Minibinder substitutions against a 2TM effector domain

The target is a SMODS and SLOG-associating 2TM effector domain-containing protein from the Rhizobium/Agrobacterium group.

Target sequence: MVVSPDENGQQLAIEEYKYVRDMLKTNIDIMEKNESLILLAMAAVYGFLIKDLKFEFGHATLSLIVPFALSLFGYLRYRALDRVIGVHNDYLQGIEARHPVFLGWTQFYRKEKEKKSTETSLRSSRDLFWRSLIGGSGAIFLLANTIPLCKN

Starting binder: SEKLKMLLKKLPQLKIFLMLLQMMLEEVEDYADEDDDDDDDDDDKEEIEYLKKFIKIVEDIIEMVEEKIEEEKEKEQ

The predicted pose of the binder on its target:
Amino acid sequence: MVVSPDENGQQLAIEEYKYVRDMLKTNIDIMEKNESLILLAMAAVYGFLIKDLKFEFGHATLSLIVPFALSLFGYLRYRALDRVIGVHNDYLQGIEARHPVFLGWTQFYRKEKEKKSTETSLRSSRDLFWRSLIGGSGAIFLLANTIPLCKN
Amino acid sequence: SEKLKMLLKKLPQLKIFLMLLQMMLEEVEDYADEDDDDDDDDDDKEEIEYLKKFIKIVEDIIEMVEEKIEEEKEKEQ
């Protein structure tokens, strides 16, 4: 029995679509793990500094840069992962456009994103998360280093 | 003097902090240039603006510390 070239191409497209969606899920999982790991690392560093250094304003050390640096590197990794996810979605959308067997989930999802979400988008909430970590850890560093300058 | 010693110790730490912010701004700006046709352009501009404001605040703080150091050196003539 001979399988037509169109059926072979369609089956290959289905398998590649599955593979790329599995990679997409993996990268989303890594993005969420990155958030948790950075939060945990920052909390551990701050806990150590409070416990072992008897934290006083004006005694800022290079150690207060560590949570800030962690927040920066976590954000940069988030941006890289987000870009890779975009590439995956571009590829999936291309497969959907060439093969009518696909109903076009990626194309539909992207059209829905263009209609401005009313409450939150996951992207906006993640940007706020990282901005808060960066700003918060930076503010702690700046306050610890500037409050003693106000004493006479 | 104790105040001068404290200021001289703080200044390099503030400069390292500024350098980290500047490096991050460069990375964010590089990503924004590479990604022209995304629907994320508004988010990138917000982050760039946020970082620029943060850098400005830190630069102002460093300037105040440098002025304070010069004042303390004059007191110790």

The site lies on target helices and has a largely nonpolar stretch (Ile65, Phe68, Leu72, Gly138, Leu142) and a charged end (Arg79, Arg123, Asp127, Arg131). The 77-residue binder presents two helices joined by an acidic loop. All structures and binding outcomes here are computed predictions, not laboratory measurements.

Substituted residues belong to the binder, and their partners to the target. Each mutant is made from the running best, initially the starting binder, and is carried forward only if it improves on it.

1. Problem: Binder Lys10 touches target Asn145; Glu47 lies against target Tyr75 and pairs with Arg131. True or false: with Lys10His + Glu47Asp, predicted binding falls below the starting binder's. Solution: False; it is far better, and this becomes the running best. His10 hydrogen-bonds to target Asn145 and reaches Thr61 and Leu149. Asp47 keeps the salt bridge and hydrogen-bonds to target Tyr75. Either new bond may help anchor its helix.

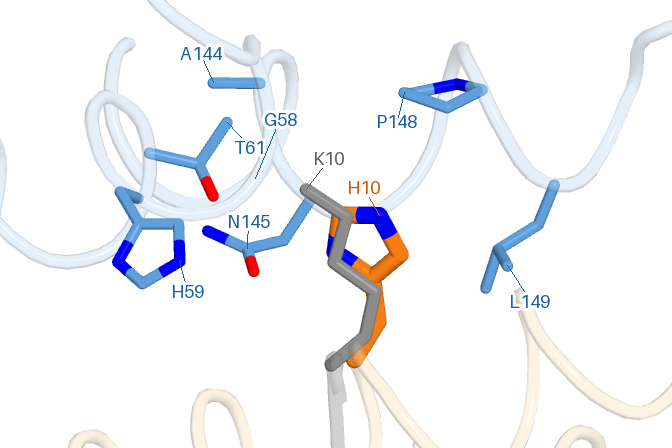
Lys10His near target Thr61, Asn145 and Leu149, with the old side chain gray, the new one orange and target residues blue. Each close-up shows one of several predicted models, with close polar atoms joined by dashes; the text counts only contacts that most of the models share.

2. Problem: Binder Asp37, in the loop, has no lasting target contact. Does Asp37Glu compromise predicted binding? Solution: No, it about matches the running best. Glu37 also stays clear, so lengthening the acid probably changes little.

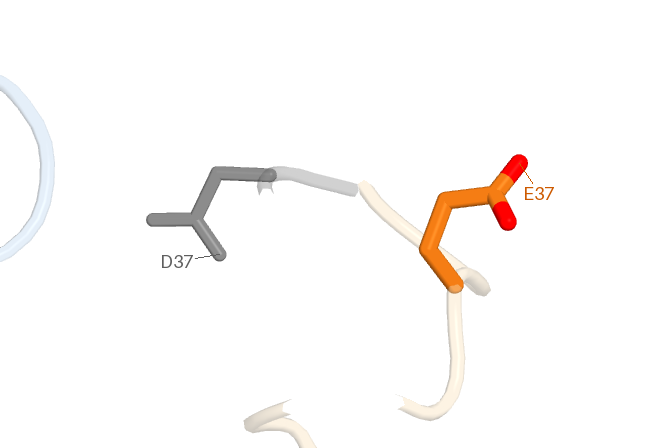
Asp37Glu, with the old binder overlaid on the new pose and no target residue near enough to draw.

3. Problem: Binder Glu27 touches target Leu76; Tyr50 rests on target Arg131 and hydrogen-bonds to the backbone of Arg131 and Gly135. True or false: Glu27Asn + Tyr50Leu would boost predicted affinity. Solution: False; it goes down. Asn27 keeps its contact, but Leu50, shorter and lacking a hydroxyl, loses hold of the target, the likelier cause.

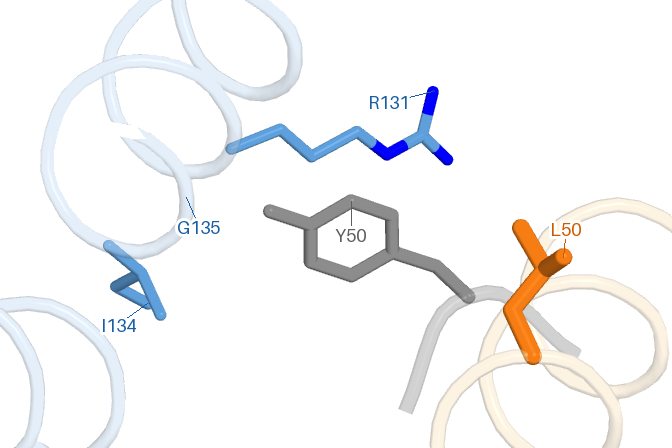
Tyr50Leu near target Arg131, Ile134 and Gly135.

4. Problem: Binder Asp44 forms a salt bridge with target Arg79. True or false: with Asp44Glu, the binder is no longer predicted to bind as well as the running best. Solution: True, it binds less well in the model. Glu44 pairs with both Arg79 and Arg83 of the target, so the contacts leave the decline unexplained.

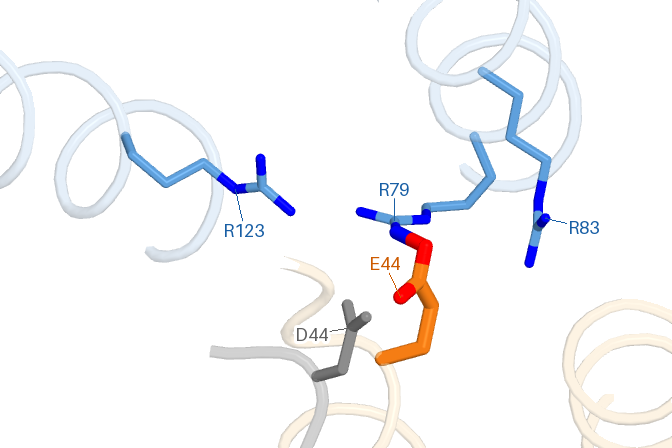
Asp44Glu near target Arg79, Arg83 and Arg123.

5. Problem: Binder Asp43 sits near target Asp127, Phe54 covers target Gly138, and Val58 meets target Leu142. Does Asp43Asn + Phe54Tyr + Val58Ile compromise predicted binding? Solution: Yes, severely. Asn43 only grazes the target and Ile58 keeps its partner, while Tyr54 shifts to target Ile134 and Gly135. Its hydroxyl may suit the nonpolar patch poorly, though no substitution is isolated.

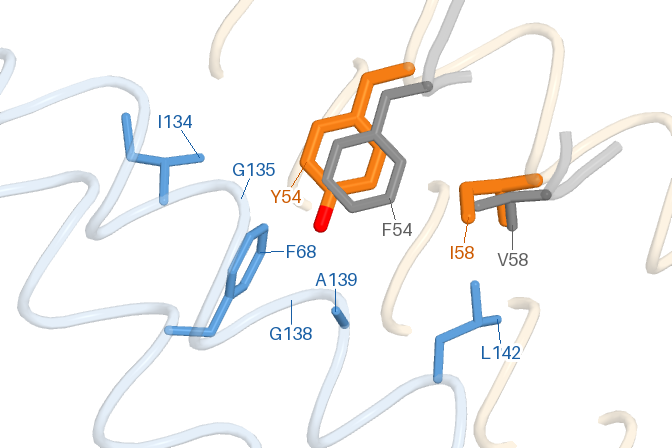
Phe54Tyr and Val58Ile near target Ile134, Gly135, Gly138 and Leu142.

6. Problem: Binder Leu21 touches target Phe68, Tyr50 bonds to the target backbone, and Phe54 covers target Gly138. True or false: Leu21Met + Tyr50Phe + Phe54Ile would raise predicted affinity. Solution: False; it drops. Met21 keeps its contact, but Phe50 and Ile54 both disengage. This suggests a need for the hydroxyl at 50, the ring at 54, or both.

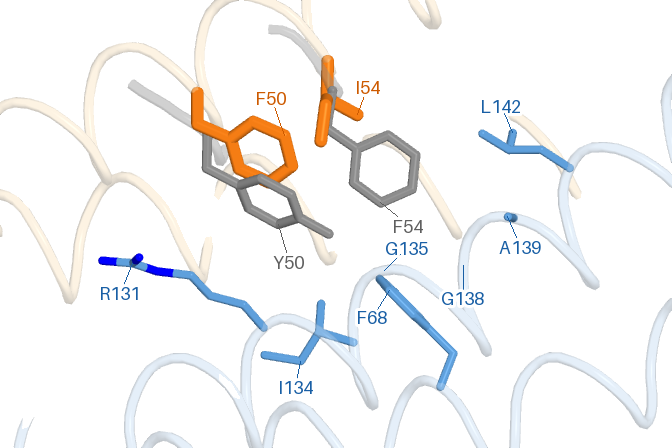
Tyr50Phe and Phe54Ile near target Arg131, Gly135 and Gly138.

7. Problem: Binder Met24 spans target Leu72, Tyr75 and Leu76; Val65 brushes target Leu149. True or false: with Met24Leu + Val65Thr, predicted binding falls short of the running best. Solution: True, by a wide margin. Leu24 loses target Leu76, Thr65 settles against target Leu149, and the binder's Glu46 salt bridge and Asp47 hydrogen bond disappear. The helices may sit differently, with either substitution responsible.

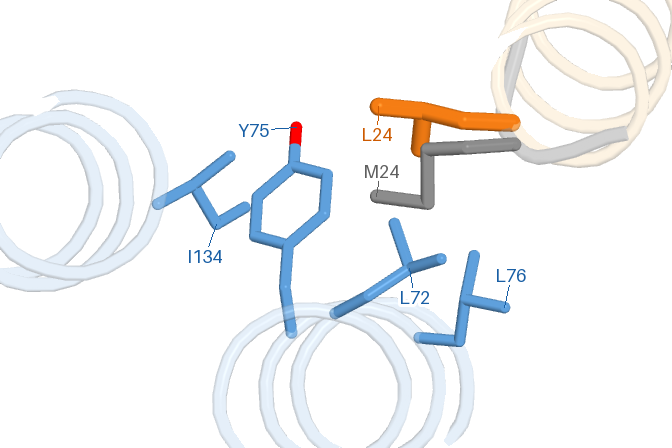
Met24Leu near target Leu72, Tyr75 and Leu76.

8. Problem: Binder Lys9 touches target Gly58, Met24 lies along target Leu72, Tyr75 and Leu76, and Asp43 is near target Asp127. Does Lys9Gln + Met24Asp + Asp43Phe compromise predicted binding? Solution: Yes, greatly. Gln9 loses contact and Phe43 leans on target Asp127. Asp24 pairs with target Arg131 but leaves Tyr75 and Leu76; a charge beside target Leu72 is plausibly costly.

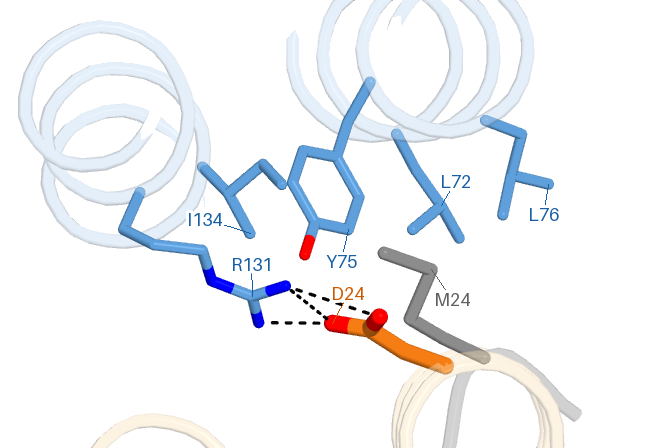
Met24Asp near target Leu72, Tyr75, Leu76 and Arg131.

9. Problem: Binder His10 hydrogen-bonds to target Asn145 between Thr61 and Leu149; Val65 skims target Leu149. True or false: His10Ile + Val65Leu would boost predicted affinity. Solution: False; it falls sharply. The mutant's placement is too uncertain to read contacts. Isoleucine cannot make histidine's hydrogen bond, which may matter, but Leu65 could contribute.

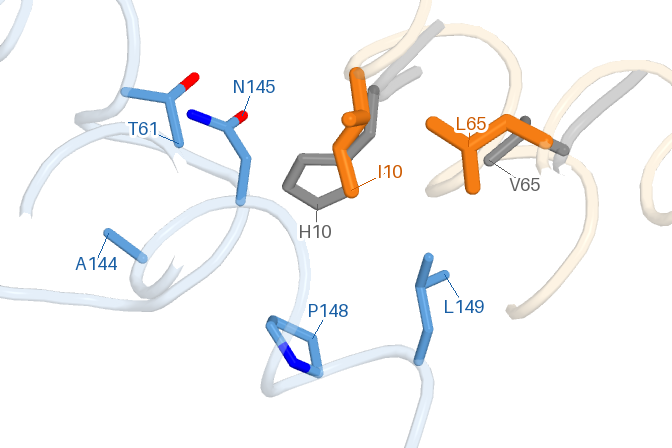
His10Ile and Val65Leu near target Thr61, Asn145 and Leu149.

10. Problem: Binder Leu20 touches target Ile65 and Phe68, Asp39 has no regular partner, and Asp43 neighbors target Asp127. True or false: with Leu20Phe + Asp39Glu + Asp43Ser, the binder is expected to bind less well. Solution: False; predicted binding is about as good. Phe20 extends to target Leu72 and Ser43 hydrogen-bonds to target Asp127, while Glu39 approaches the like charge of target Asp90. Small effects may cancel.

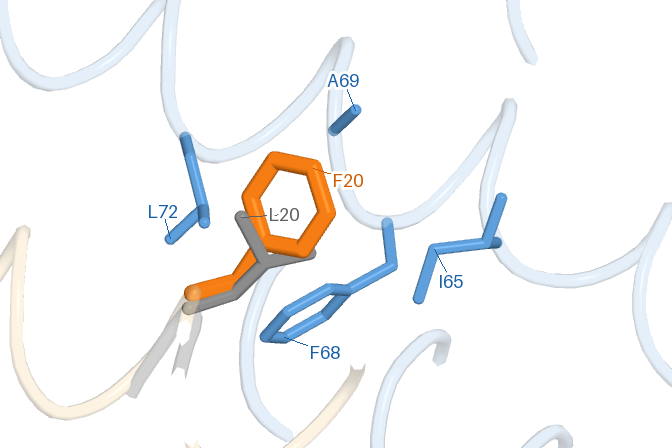
Leu20Phe near target Ile65, Phe68 and Leu72.

11. Problem: Binder Phe17 nestles among target Ile65, Phe68, Gly138, Phe141 and Leu142; Glu27 touches target Leu76, and Tyr31 target Arg79. Does Phe17His + Glu27Gly + Tyr31Val compromise predicted binding? Solution: No, it roughly matches the running best. Gly27 loses contact and Val31 moves to target Arg83. His17 keeps most of the pocket and hydrogen-bonds to target Gly138's backbone, so another flat ring appears to fit.

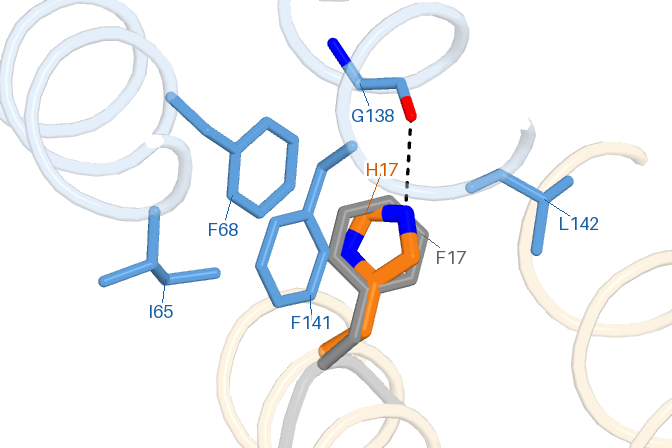
Phe17His near target Phe68, Gly138, Phe141 and Leu142.

12. Problem: Binder Glu27 meets target Leu76, Asp40 grazes target Arg123, and Phe54 covers target Gly138. True or false: Glu27Val + Asp40Phe + Phe54Glu would increase predicted affinity. Solution: False; it drops steeply. Val27 keeps its partner and Phe40 rests on target Arg123, but Glu54 disengages and binder Tyr50 loses target Arg131. An acid probably cannot replace the ring on this nonpolar surface.

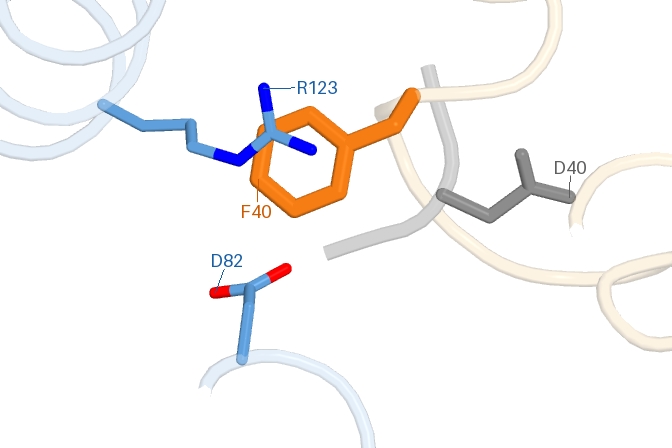
Asp40Phe near target Asp82 and Arg123.

13. Problem: Binder Leu7 touches target Leu149, Lys9 touches target Gly58, and Asp37 is free. True or false: with Leu7Phe + Lys9Met + Asp37Leu, the binder no longer matches the running best in predicted binding. Solution: True, it is far worse. Phe7 keeps its partner, Met9 moves to target Phe57, and Leu37 stays free. Binder Glu46 and Tyr50 lose their bonds to target Arg131, which may explain the decline, though the trigger is unclear.

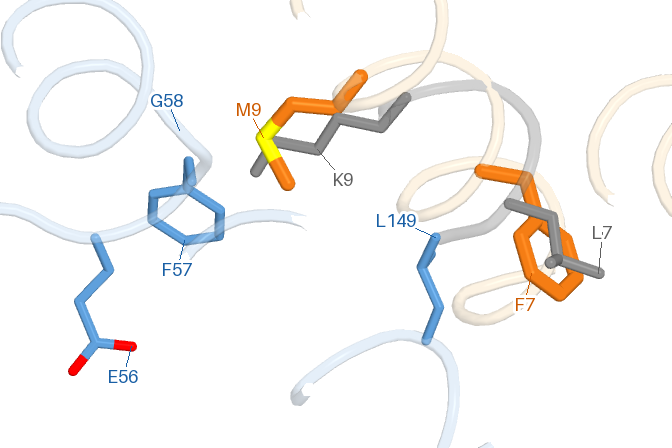
Lys9Met and Leu7Phe near target Phe57, Gly58 and Leu149.

14. Problem: Binder Tyr31 touches target Arg79; Asp47 bonds to target Tyr75 and Arg131, close to Asp127; Phe54 covers target Gly138. Does Tyr31Phe + Asp47Lys + Phe54Tyr compromise predicted binding? Solution: Yes, heavily. Phe31 adds target Ala80. Lys47 pairs with target Asp127 but gives up Arg131 and nears the positive Arg79. Tyr54 hardly reaches the target, and binder Tyr50 loses its backbone bonds. Charge reversal and Tyr54 are both plausible causes.

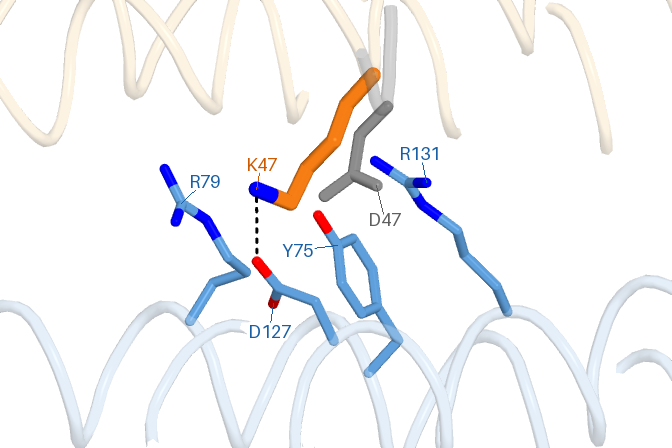
Asp47Lys near target Tyr75, Arg79, Asp127 and Arg131.

15. Problem: Binder Leu7 meets target Leu149, Asp39 is unpaired, and Glu46 forms a salt bridge with target Arg131. True or false: Leu7Phe + Asp39Gly + Glu46Leu would boost predicted affinity. Solution: False; it declines. Phe7 keeps its contact, while Gly39 and Leu46 make none. Binder Asp47 and Tyr50 also lose hydrogen bonds, so removing the acid may loosen the network around target Arg131.

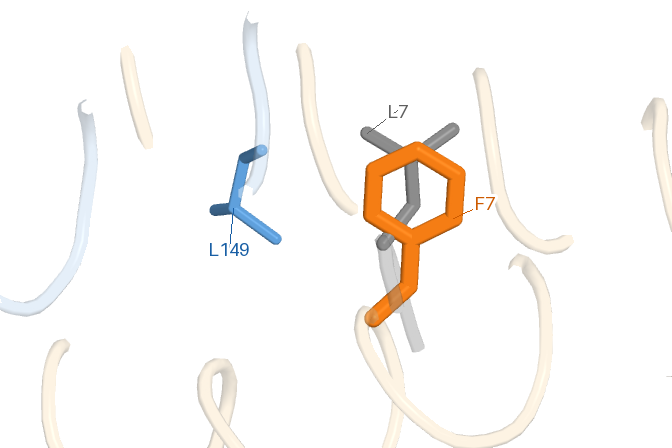
Leu7Phe beside target Leu149.

16. Problem: Binder Leu14 lies against target Asn145, and Asp39 has no stable partner. True or false: with Leu14Arg + Asp39Leu, the binder is predicted to bind less well than the running best. Solution: True, far less well. No reliable binding arrangement emerges. A long, charged side chain at the interface seems likelier to disrupt it than the loop substitution.

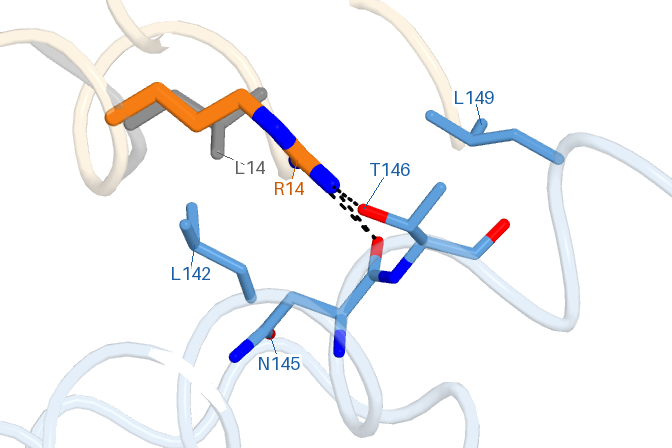
Leu14Arg near target Leu142, Asn145 and Leu149.

17. Problem: Binder Asp44 pairs with target Arg79. Does Asp44Leu compromise predicted binding? Solution: No, it is an improvement and becomes the running best. Leu44 lies against target Arg79, and binder Asp47 now also rests against target Tyr75. Since Glu44 fared worse despite its salt bridges, this position probably prefers a nonpolar side chain along the arginine's hydrocarbon stem.

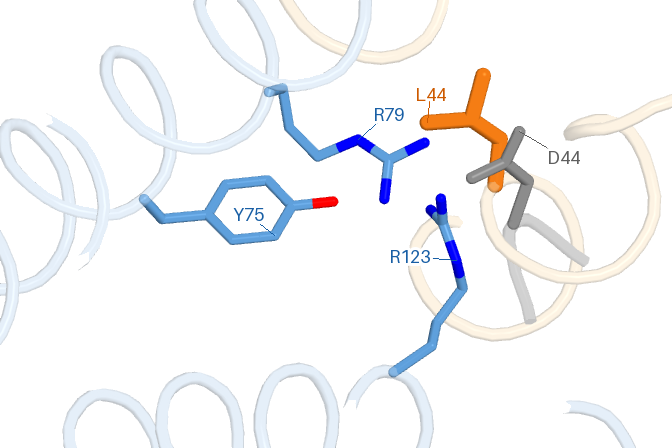
Asp44Leu near target Tyr75, Arg79 and Arg123.

18. Problem: Binder Met24 touches target Leu72, Tyr75 and Leu76; Asp43 now pairs with target Arg123, still near Asp127; Lys53 makes no lasting contact. True or false: Met24Thr + Asp43Phe + Lys53Gly would boost predicted affinity. Solution: True, it goes up, giving a new running best. Thr24 keeps both target leucines and Gly53 stays clear. Phe43 spreads across target Thr120, Arg123, Ser124 and Asp127, perhaps replacing repulsion with packing. It also appeared in the much poorer mutant 8, so any benefit seems to depend on context.

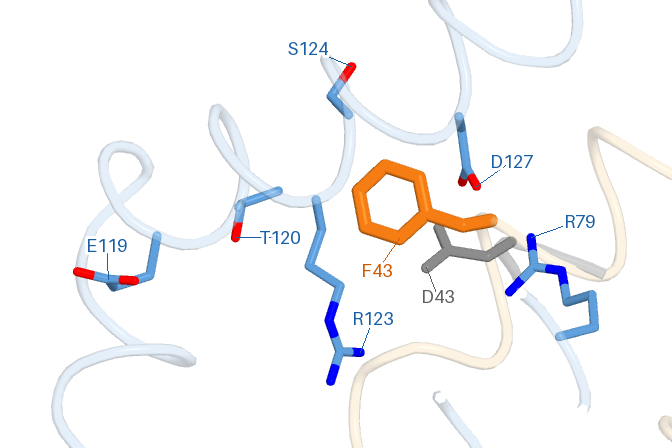
Asp43Phe near target Thr120, Arg123, Ser124 and Asp127.

19. Problem: Binder Gln13 hydrogen-bonds to target Thr61 and touches Leu62; Glu70 has no consistent contact. True or false: with Gln13Asn + Glu70Ala, predicted binding falls below the running best. Solution: False; it is about equal. Asn13 keeps those contacts, hydrogen-bonds to target Asn145 and touches Phe141, while Ala70 stays clear. The contacts do not explain why nothing is gained.

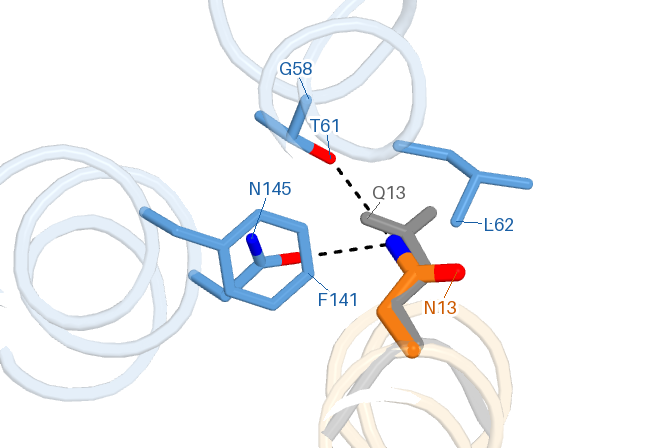
Gln13Asn near target Thr61, Leu62, Phe141 and Asn145.

The overall best is mutant 18, predicted to bind far better than the starting binder. It carries Lys10His + Met24Thr + Asp43Phe + Asp44Leu + Glu47Asp + Lys53Gly.

Final binder: SEKLKMLLKHLPQLKIFLMLLQMTLEEVEDYADEDDDDDDDDFLKEDIEYLKGFIKIVEDIIEMVEEKIEEEKEKEQ

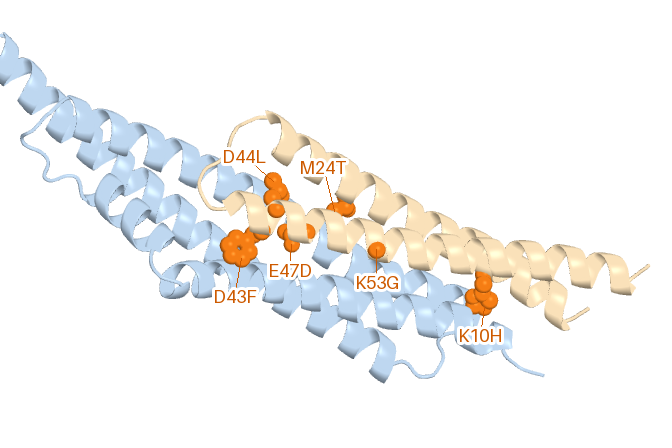
The final complex, with the target pale blue, the binder pale orange and side chains differing from the start as orange spheres.

On the binder's first helix, the predictions favor histidine at 10 bonding to target Asn145, leucine at 14, a ring at 17, nonpolar side chains at 20 and 21 against target Phe68, and an uncharged residue such as threonine at 24. On the second, they favor acids at 46 and 47 for target Arg131, tyrosine at 50 for the target backbone, and phenylalanine at 54 over target Gly138. At the charged end, they favor leucine at 44 and, alongside it, phenylalanine at 43.

They disfavor charge at binder positions 14, 24 and 54, lysine at 47, tyrosine at 54, and glutamate at 44. Only the preferences at 44 are isolated by single substitutions; the rest are inferred from combinations.